Side-chain choices for a minibinder against an Undibacterium agenet domain

A tryptophan in a cluster of tyrosines is the most distinctive residue of this site on an agenet domain-containing protein from Undibacterium. The site spans strands and loops, and the binder is a helical miniprotein of 88 residues.

Target sequence: MNFKKSAFRSSLAILALSLSTSAFAELCTVGRATQVLWKGDWYKATITEAAPDKCKITYVGYTADDDEWVGPERLKIKVLWKGDWYPGRVIKKEGTSYLIGYDGYTSDDNEIVPLSRIQVR

Starting binder sequence: NPPPSPQAIAEQYERYLYFRRLLRQLRRRARRLQQELEERAQQGEPDGSPAMRELRRRLESAQDQAEDAREDAQAMLRPLLRMIAEAQ

The two are predicted to dock like this:
Amino acid sequence: MNFKKSAFRSSLAILALSLSTSAFAELCTVGRATQVLWKGDWYKATITEAAPDKCKITYVGYTADDDEWVGPERLKIKVLWKGDWYPGRVIKKEGTSYLIGYDGYTSDDNEIVPLSRIQVR
Amino acid sequence: NPPPSPQAIAEQYERYLYFRRLLRQLRRRARRLQQELEERAQQGEPDGSPAMRELRRRLESAQDQAEDAREDAQAMLRPLLRMIAEAQ
């Protein structure tokens, strides 16, 4: 009965790709170079898949065997503030918005922002 | 819009200085990692050993983060210079 599972998955993949196309306008921009926090250091990576609350990434210099799904708090980001982009981090997702911090500032300046104000870097 | 206050300008300058300090720290880390690679190589450690590969990865990460810190410091200058011009 393995053939039924394969055909079933193919059909679901087509449907999921349609829904994923509408969701891909989110933080995880497929094909974009970014940096991922891993064991205390930042490593270059490429986003290969998107989900609503996580990105699948491939580390530069590694194979797909080492791919992982990472939440937004492990991504290096920039935040749009008063017309300029500032380095920052996602602290957590807050519904459809994000609690972020600004590098070089204290938690007093943490801010809840919509997706339109953040990008991976 | 009112002109930027001296405090707002000073805060932007402190942001610039933060990334300059981070850049110096990351450059020091990269130099230490490079020295450790050289020392292990002089002691005969194989170039492809797990320890040597890990040190090279850490060195590349520190160098990449130093370049990011340099770029971030540079990016803080544009709003700083704009604020100074607007305060005149």

Every structure and every change in binding here is computed, not measured. Each mutant is made from, and compared with, the baseline, meaning the best design so far. All substitutions are in the binder, and target residues are identified as such.

Q: Should I expect R57→W to leave binding to the target intact, or change it?

A: Change it for the better, by prediction. In helix 2, R57 lies against target Y62 and hydrogen-bonds to it. Tryptophan trades that bond for contact across the target's aromatic cluster of W38, Y43, Y59 and Y62. Its broad ring system probably buries enough surface to outweigh the trade, even though binder Q65 also loses hydrogen bonds to target Q35 and K76. W57 joins the baseline.

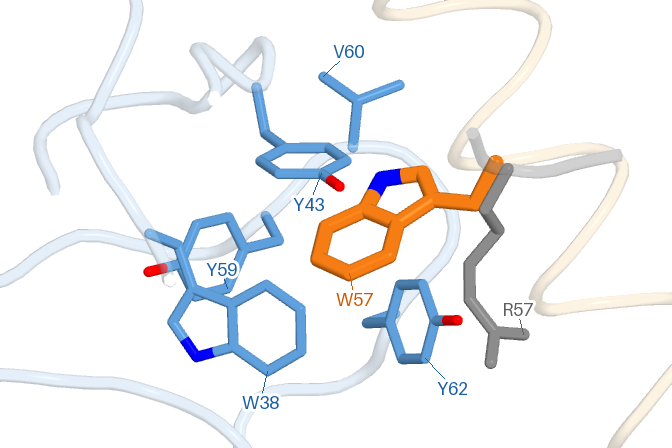
R57→W beside target W38, Y43, Y59 and Y62, with the old side chain gray, the new one orange and target residues blue. In every panel, a dashed line is a polar contact in that particular model; the description keeps to bonds found in a majority of the models.

Q: Briefly: W57→F and binding?

A: It impairs predicted binding, so W57 stays. Phenylalanine reaches the same target aromatics, so the contacts alone do not explain the drop. Its smaller ring may fill the cluster less completely.

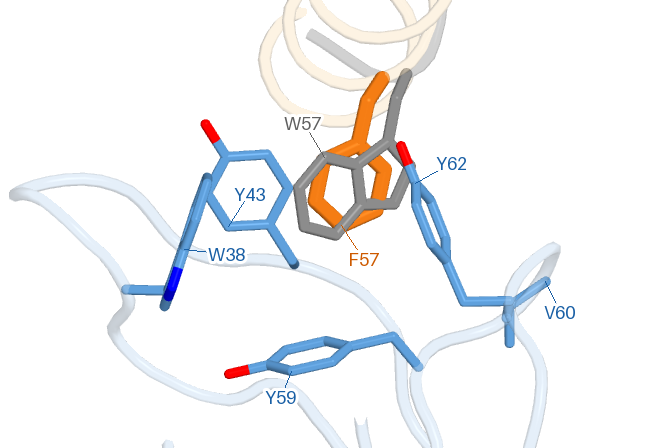
W57→F beside target W38, Y43, Y59 and Y62.

Q: Tell me if D68→Q compromises binding.

A: Yes, predicted binding is severely compromised. D68, in helix 2, forms a hydrogen bond with target Q35 and a salt bridge with target K76. The mutant cannot be placed reliably on the target. Glutamine can still hydrogen-bond but is longer and neutral, which suggests that the short, charged side chain matters.

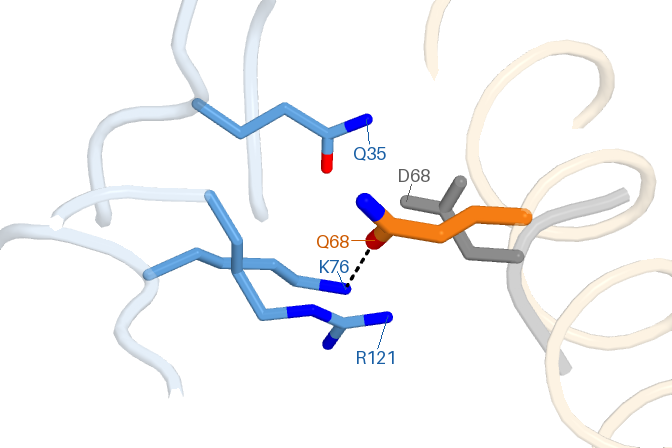
D68→Q beside target Q35, K76 and R121.

Q: Should I expect D72→Q to preserve binding, or change it?

A: Expect a large change for the worse. One helical turn beyond D68, D72 rests against target P87 and pairs with target R121. No dependable complex emerges with glutamine, plausibly because an amide cannot replace that salt bridge.

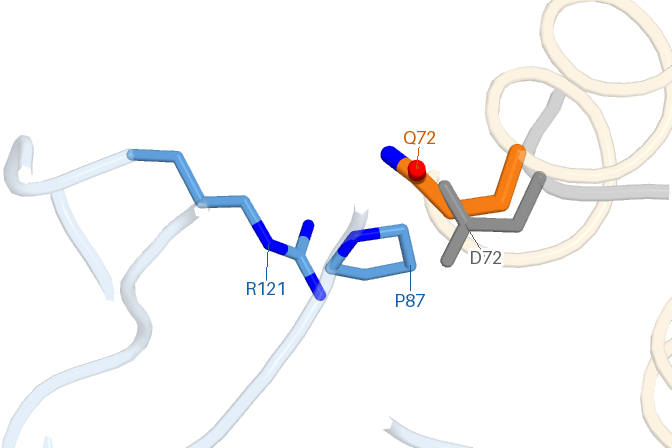
D72→Q beside target P87 and R121.

Q: Briefly: Q12→S + D72→F and binding?

A: The pair greatly impairs predicted binding. Q12, in helix 1, only grazes target Y86 and Y105, while D72 supplies the charge facing target R121. The mutant's placement is uncertain. Losing the acid is the likelier cause, given D72→Q, but serine's part is not isolated.

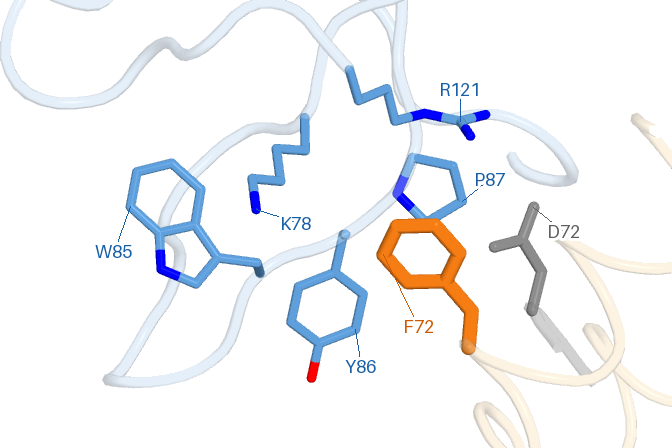
D72→F beside target W85, Y86, P87 and R121.

Q: Tell me if Q65→H + P79→L compromises binding.

A: Yes, badly, according to the prediction. In the baseline's helix 2, Q65 lies against target W42, and P79 brushes target D84 and Y86. The mutant gives no trustworthy bound structure, so there are no new contacts to show which substitution is responsible.

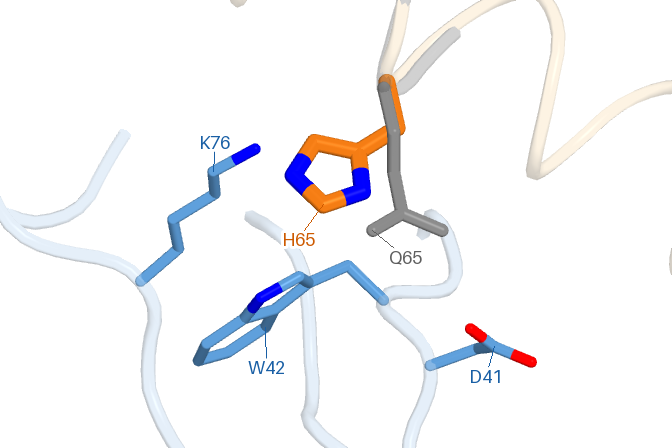
Q65→H beside target D41, W42 and K76.

Q: Should I expect D68→W to leave binding intact, or change it?

A: Change it, and much for the worse in the model. Tryptophan settles against target Q35, W42 and K44, but gives up aspartate's hydrogen bond to target Q35 and salt bridge to target K76. Added bulk apparently cannot make up for these polar interactions.

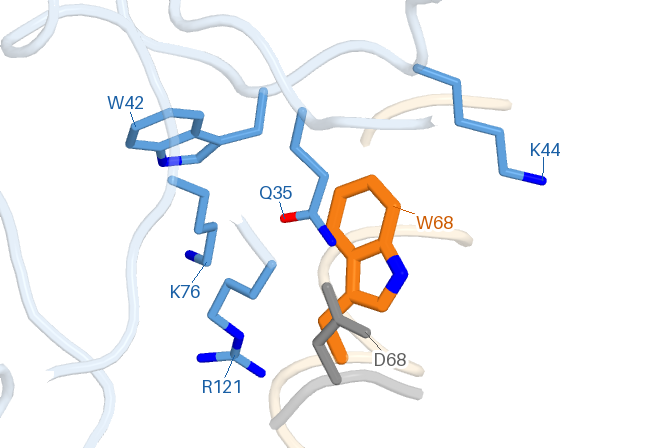
D68→W beside target Q35, W42, K44 and K76.

Q: Briefly: D72→E and binding?

A: It sharply impairs predicted binding, and the binder's position becomes uncertain. Glutamate keeps the charge and adds just one methylene group. Together with D72→Q, this suggests that the spot by target P87 and R121 needs aspartate's short reach, with charge alone being insufficient.

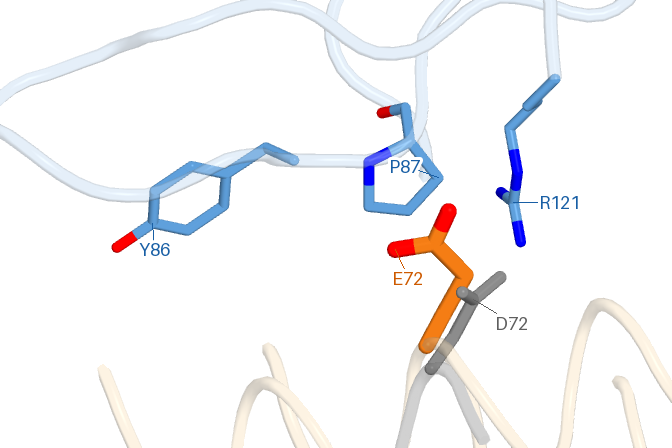
D72→E, overlaid on the baseline's pose, beside target Y86, P87 and R121.

Q: Tell me if R15→H + F19→M compromises binding.

A: Yes, computed binding falls steeply. In helix 1, R15 leans on target Y105, and F19 on target P87 and D103. Flexible methionine may replace a flat ring poorly, but with no reliable complex and both positions changed, the cause remains open.

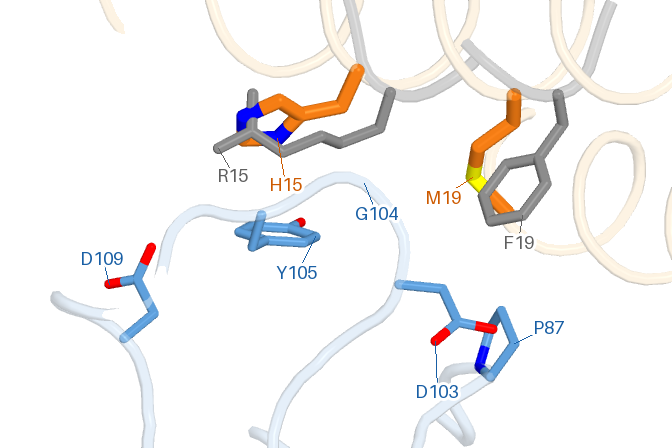
R15→H + F19→M, overlaid on the baseline's pose, beside target P87, D103 and Y105.

Q: Should I expect R15→A + A75→F to preserve binding, or change it?

A: Expect a change for the better. A15 keeps arginine's contact with target Y105 and also meets target G104. In helix 2, A75 has no steady partner, whereas F75 covers target D84, Y86 and P87. Binder Q12 gains a hydrogen bond to target Y105, and binder M76 now touches target P87 and Y105. Alanine may let helix 1 sit closer to the target loop while the ring fills unused space, though neither can be credited separately. Both enter the baseline.

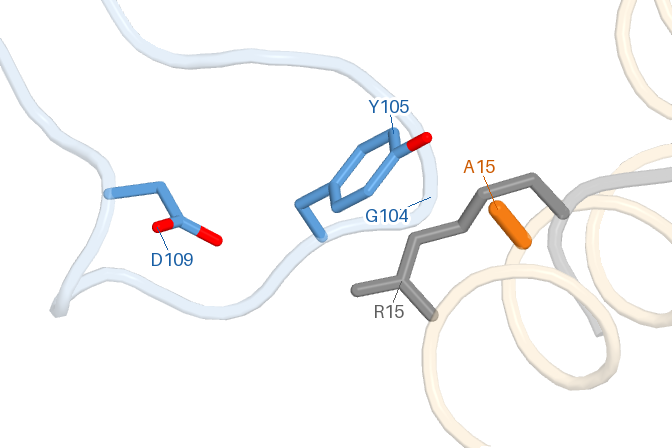
R15→A beside target G104, Y105 and D109.

Q: Briefly: R70→E and binding?

A: Essentially no predicted effect. Neither side chain at this helix 2 position makes lasting contact with the target, which probably explains why reversing the charge is tolerated. The baseline keeps R70.

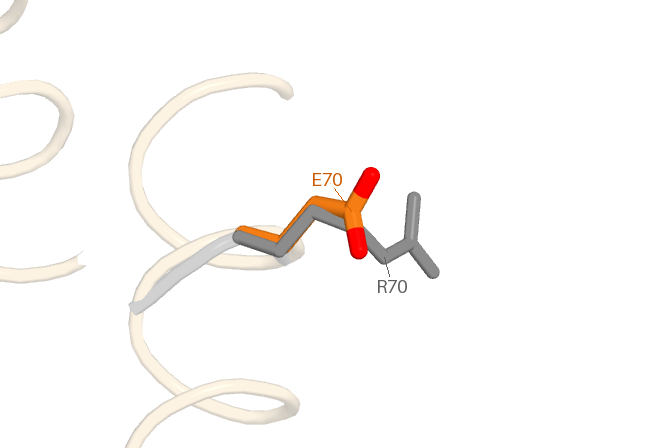
R70→E, with no target residue near enough to draw.

Q: Tell me if W57→M + D72→E compromises binding.

A: Yes, modelled binding is far weaker, with no convincing placement. Methionine removes the rings that face the target's aromatic cluster, and glutamate lengthens the acid paired with target R121. D72→E alone is very damaging in an earlier baseline and could suffice here, so methionine's share is unknown.

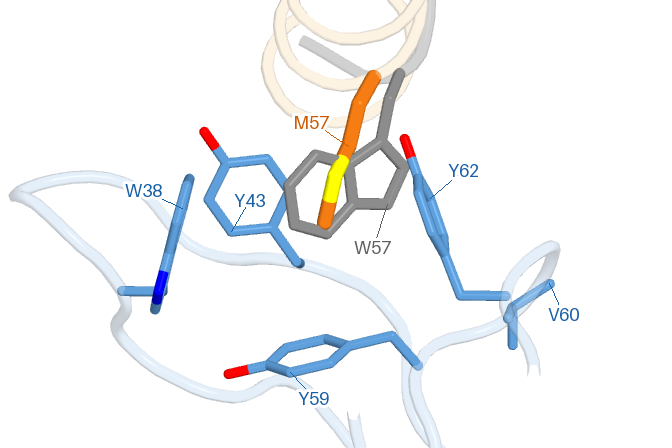
W57→M beside target W38, Y43, Y59 and Y62.

Q: Should I expect E14→D + A15→T + Y18→Q to leave binding intact, or change it?

A: The prediction is a large change for the worse. These helix 1 residues face one loop: E14 skims target G104, A15 meets target G104 and Y105, and Y18 lies over target D103 and G104. The mutant has no reliable bound arrangement. Crowding by branched threonine and loss of the tyrosine ring are both plausible causes.

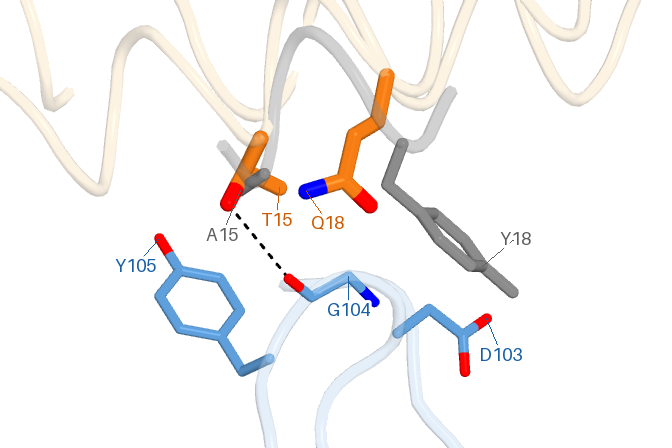
A15→T + Y18→Q beside target D103, G104 and Y105.

Q: Briefly: A15→L and binding?

A: It greatly impairs computed binding. Leucine retains alanine's contacts with target G104 and Y105 and adds target Y86, but the interface rearranges. Q12 loses its hydrogen bond to target Y105, F75 leaves target D84, and R58 leaves target Y43. New links from R58 to target D41, and from Q65 to target Q35 and K76, do not compensate. Leucine's branched bulk may push the binder out of its close fit, so A15 stays.

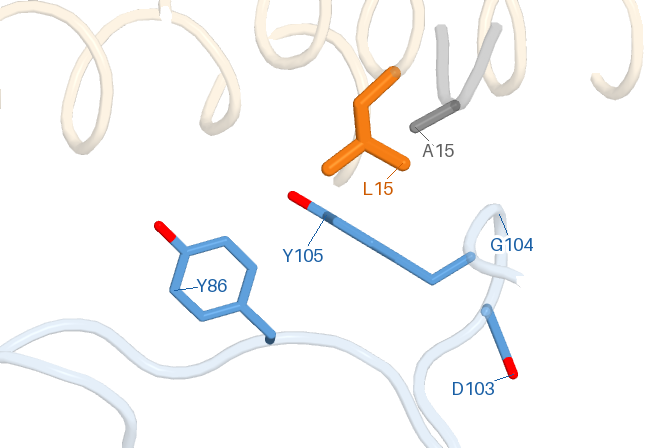
A15→L beside target Y86, G104 and Y105.

Q: Tell me if A15→T + R29→H compromises binding.

A: Yes, the predicted loss is large, and the complex is uncertain. Threonine enlarges the residue facing target G104 and Y105. Farther along helix 1, R29 forms a salt bridge with target D41 that a shorter, mostly neutral histidine would be unlikely to keep. Either substitution could be responsible.

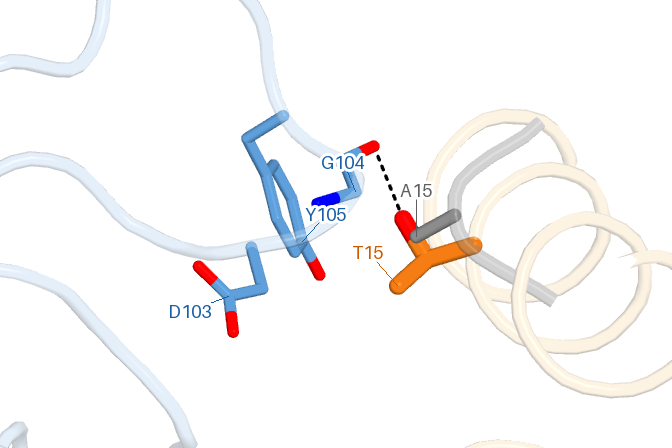
A15→T beside target D103, G104 and Y105.

Q: Should I expect R70→E + P79→I + L81→R to preserve binding, or change it?

A: Change it for the better, in the model. P79 has no steady target contact in this baseline, but I79 rests against target D84, and binder R82 regains a salt bridge to that same residue. Positions 70 and 81 remain without steady partners. A15 loses touch with target G104, and M76 with target Y86. Replacing proline may regularize this end of helix 2, although its effect is not isolated, and the earlier mutant containing P79→L fares poorly. All three substitutions enter the baseline.

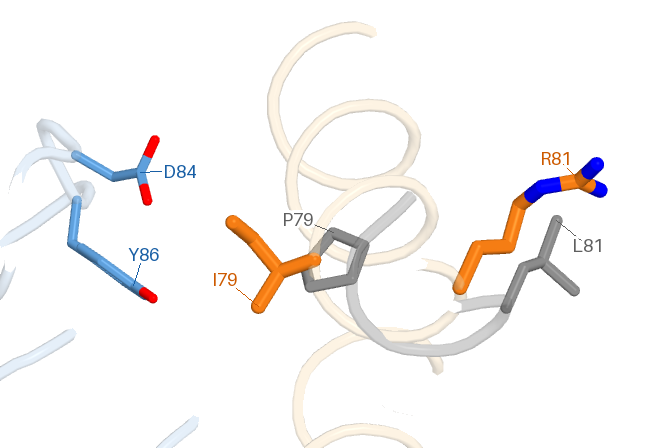
P79→I + L81→R with target D84 and Y86.

Q: Briefly: Y18→V + M76→N and binding?

A: The pair impairs predicted binding. Valine keeps tyrosine's contact with target G104 but no longer reaches target D103. Asparagine only brushes target P87 and Y105, where methionine fits closely. Both side chains are shorter, so reduced packing at either position could account for the loss.

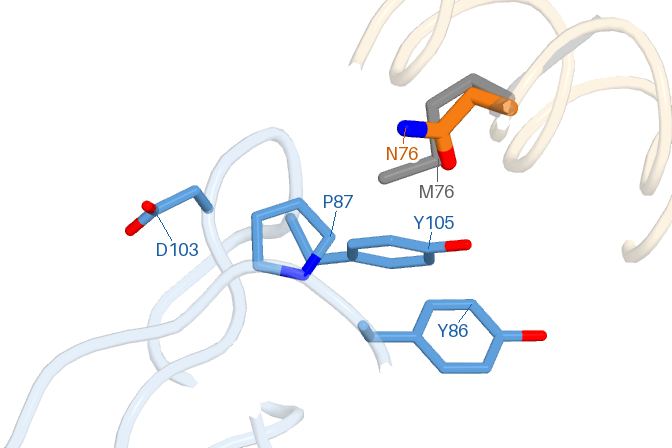
M76→N beside target Y86, P87, D103 and Y105.

Q: Tell me if D64→P + F75→R compromises binding.

A: Yes, severely, by prediction. P64 still touches target K44 but loses aspartate's salt bridge to it, and proline may distort helix 2. R75 merely grazes target W85, abandoning phenylalanine's place on target D84, Y86 and P87. M76 shifts from target P87 and Y105 to target Y86, and binder E11 comes near the like-charged target D109. The damage cannot be divided between the two substitutions.

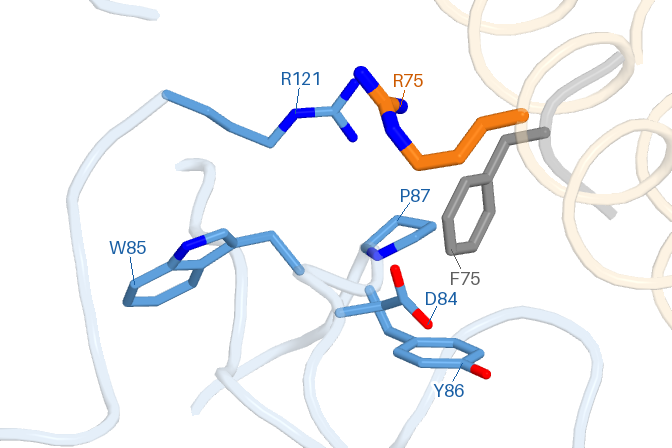
F75→R beside target D84, W85, Y86 and P87.

The best design overall carries R15→A + R57→W + R70→E + A75→F + P79→I + L81→R. It is predicted to bind far better than the starting design, and its interface is modelled with confidence.

Final binder sequence: NPPPSPQAIAEQYEAYLYFRRLLRQLRRRARRLQQELEERAQQGEPDGSPAMRELRWRLESAQDQAEDAEEDAQFMLRILRRMIAEAQ

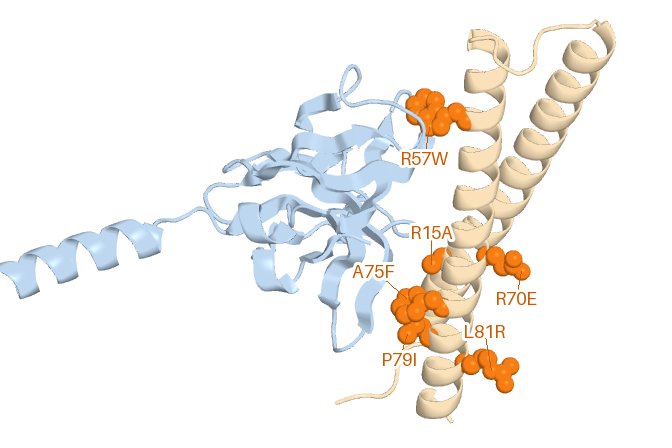
The final complex, with the target pale blue, the binder pale orange and side chains that differ from the start as orange spheres.

Against this target, the predictions favor a helix 2 that combines aromatic packing with precisely placed acids. The clearest preferences are tryptophan at 57 for target W38, Y43, Y59 and Y62, aspartate at 68 for target Q35 and K76, and aspartate at 72 for target R121. In helix 1, alanine at 15 suits the loop around target Y105.

With support only from combined substitutions, the predictions also favor F75 and M76 around target P87, aromatic Y18 and F19 near target D103, and I79 beside target D84. The modelled interface also keeps salt bridges from R29, D64 and R82 to target D41, K44 and D84, respectively. The predictions argue against a smaller ring at 57, leucine at 15, a neutral residue at 68 or 72, and even the modest lengthening of D72 to glutamate.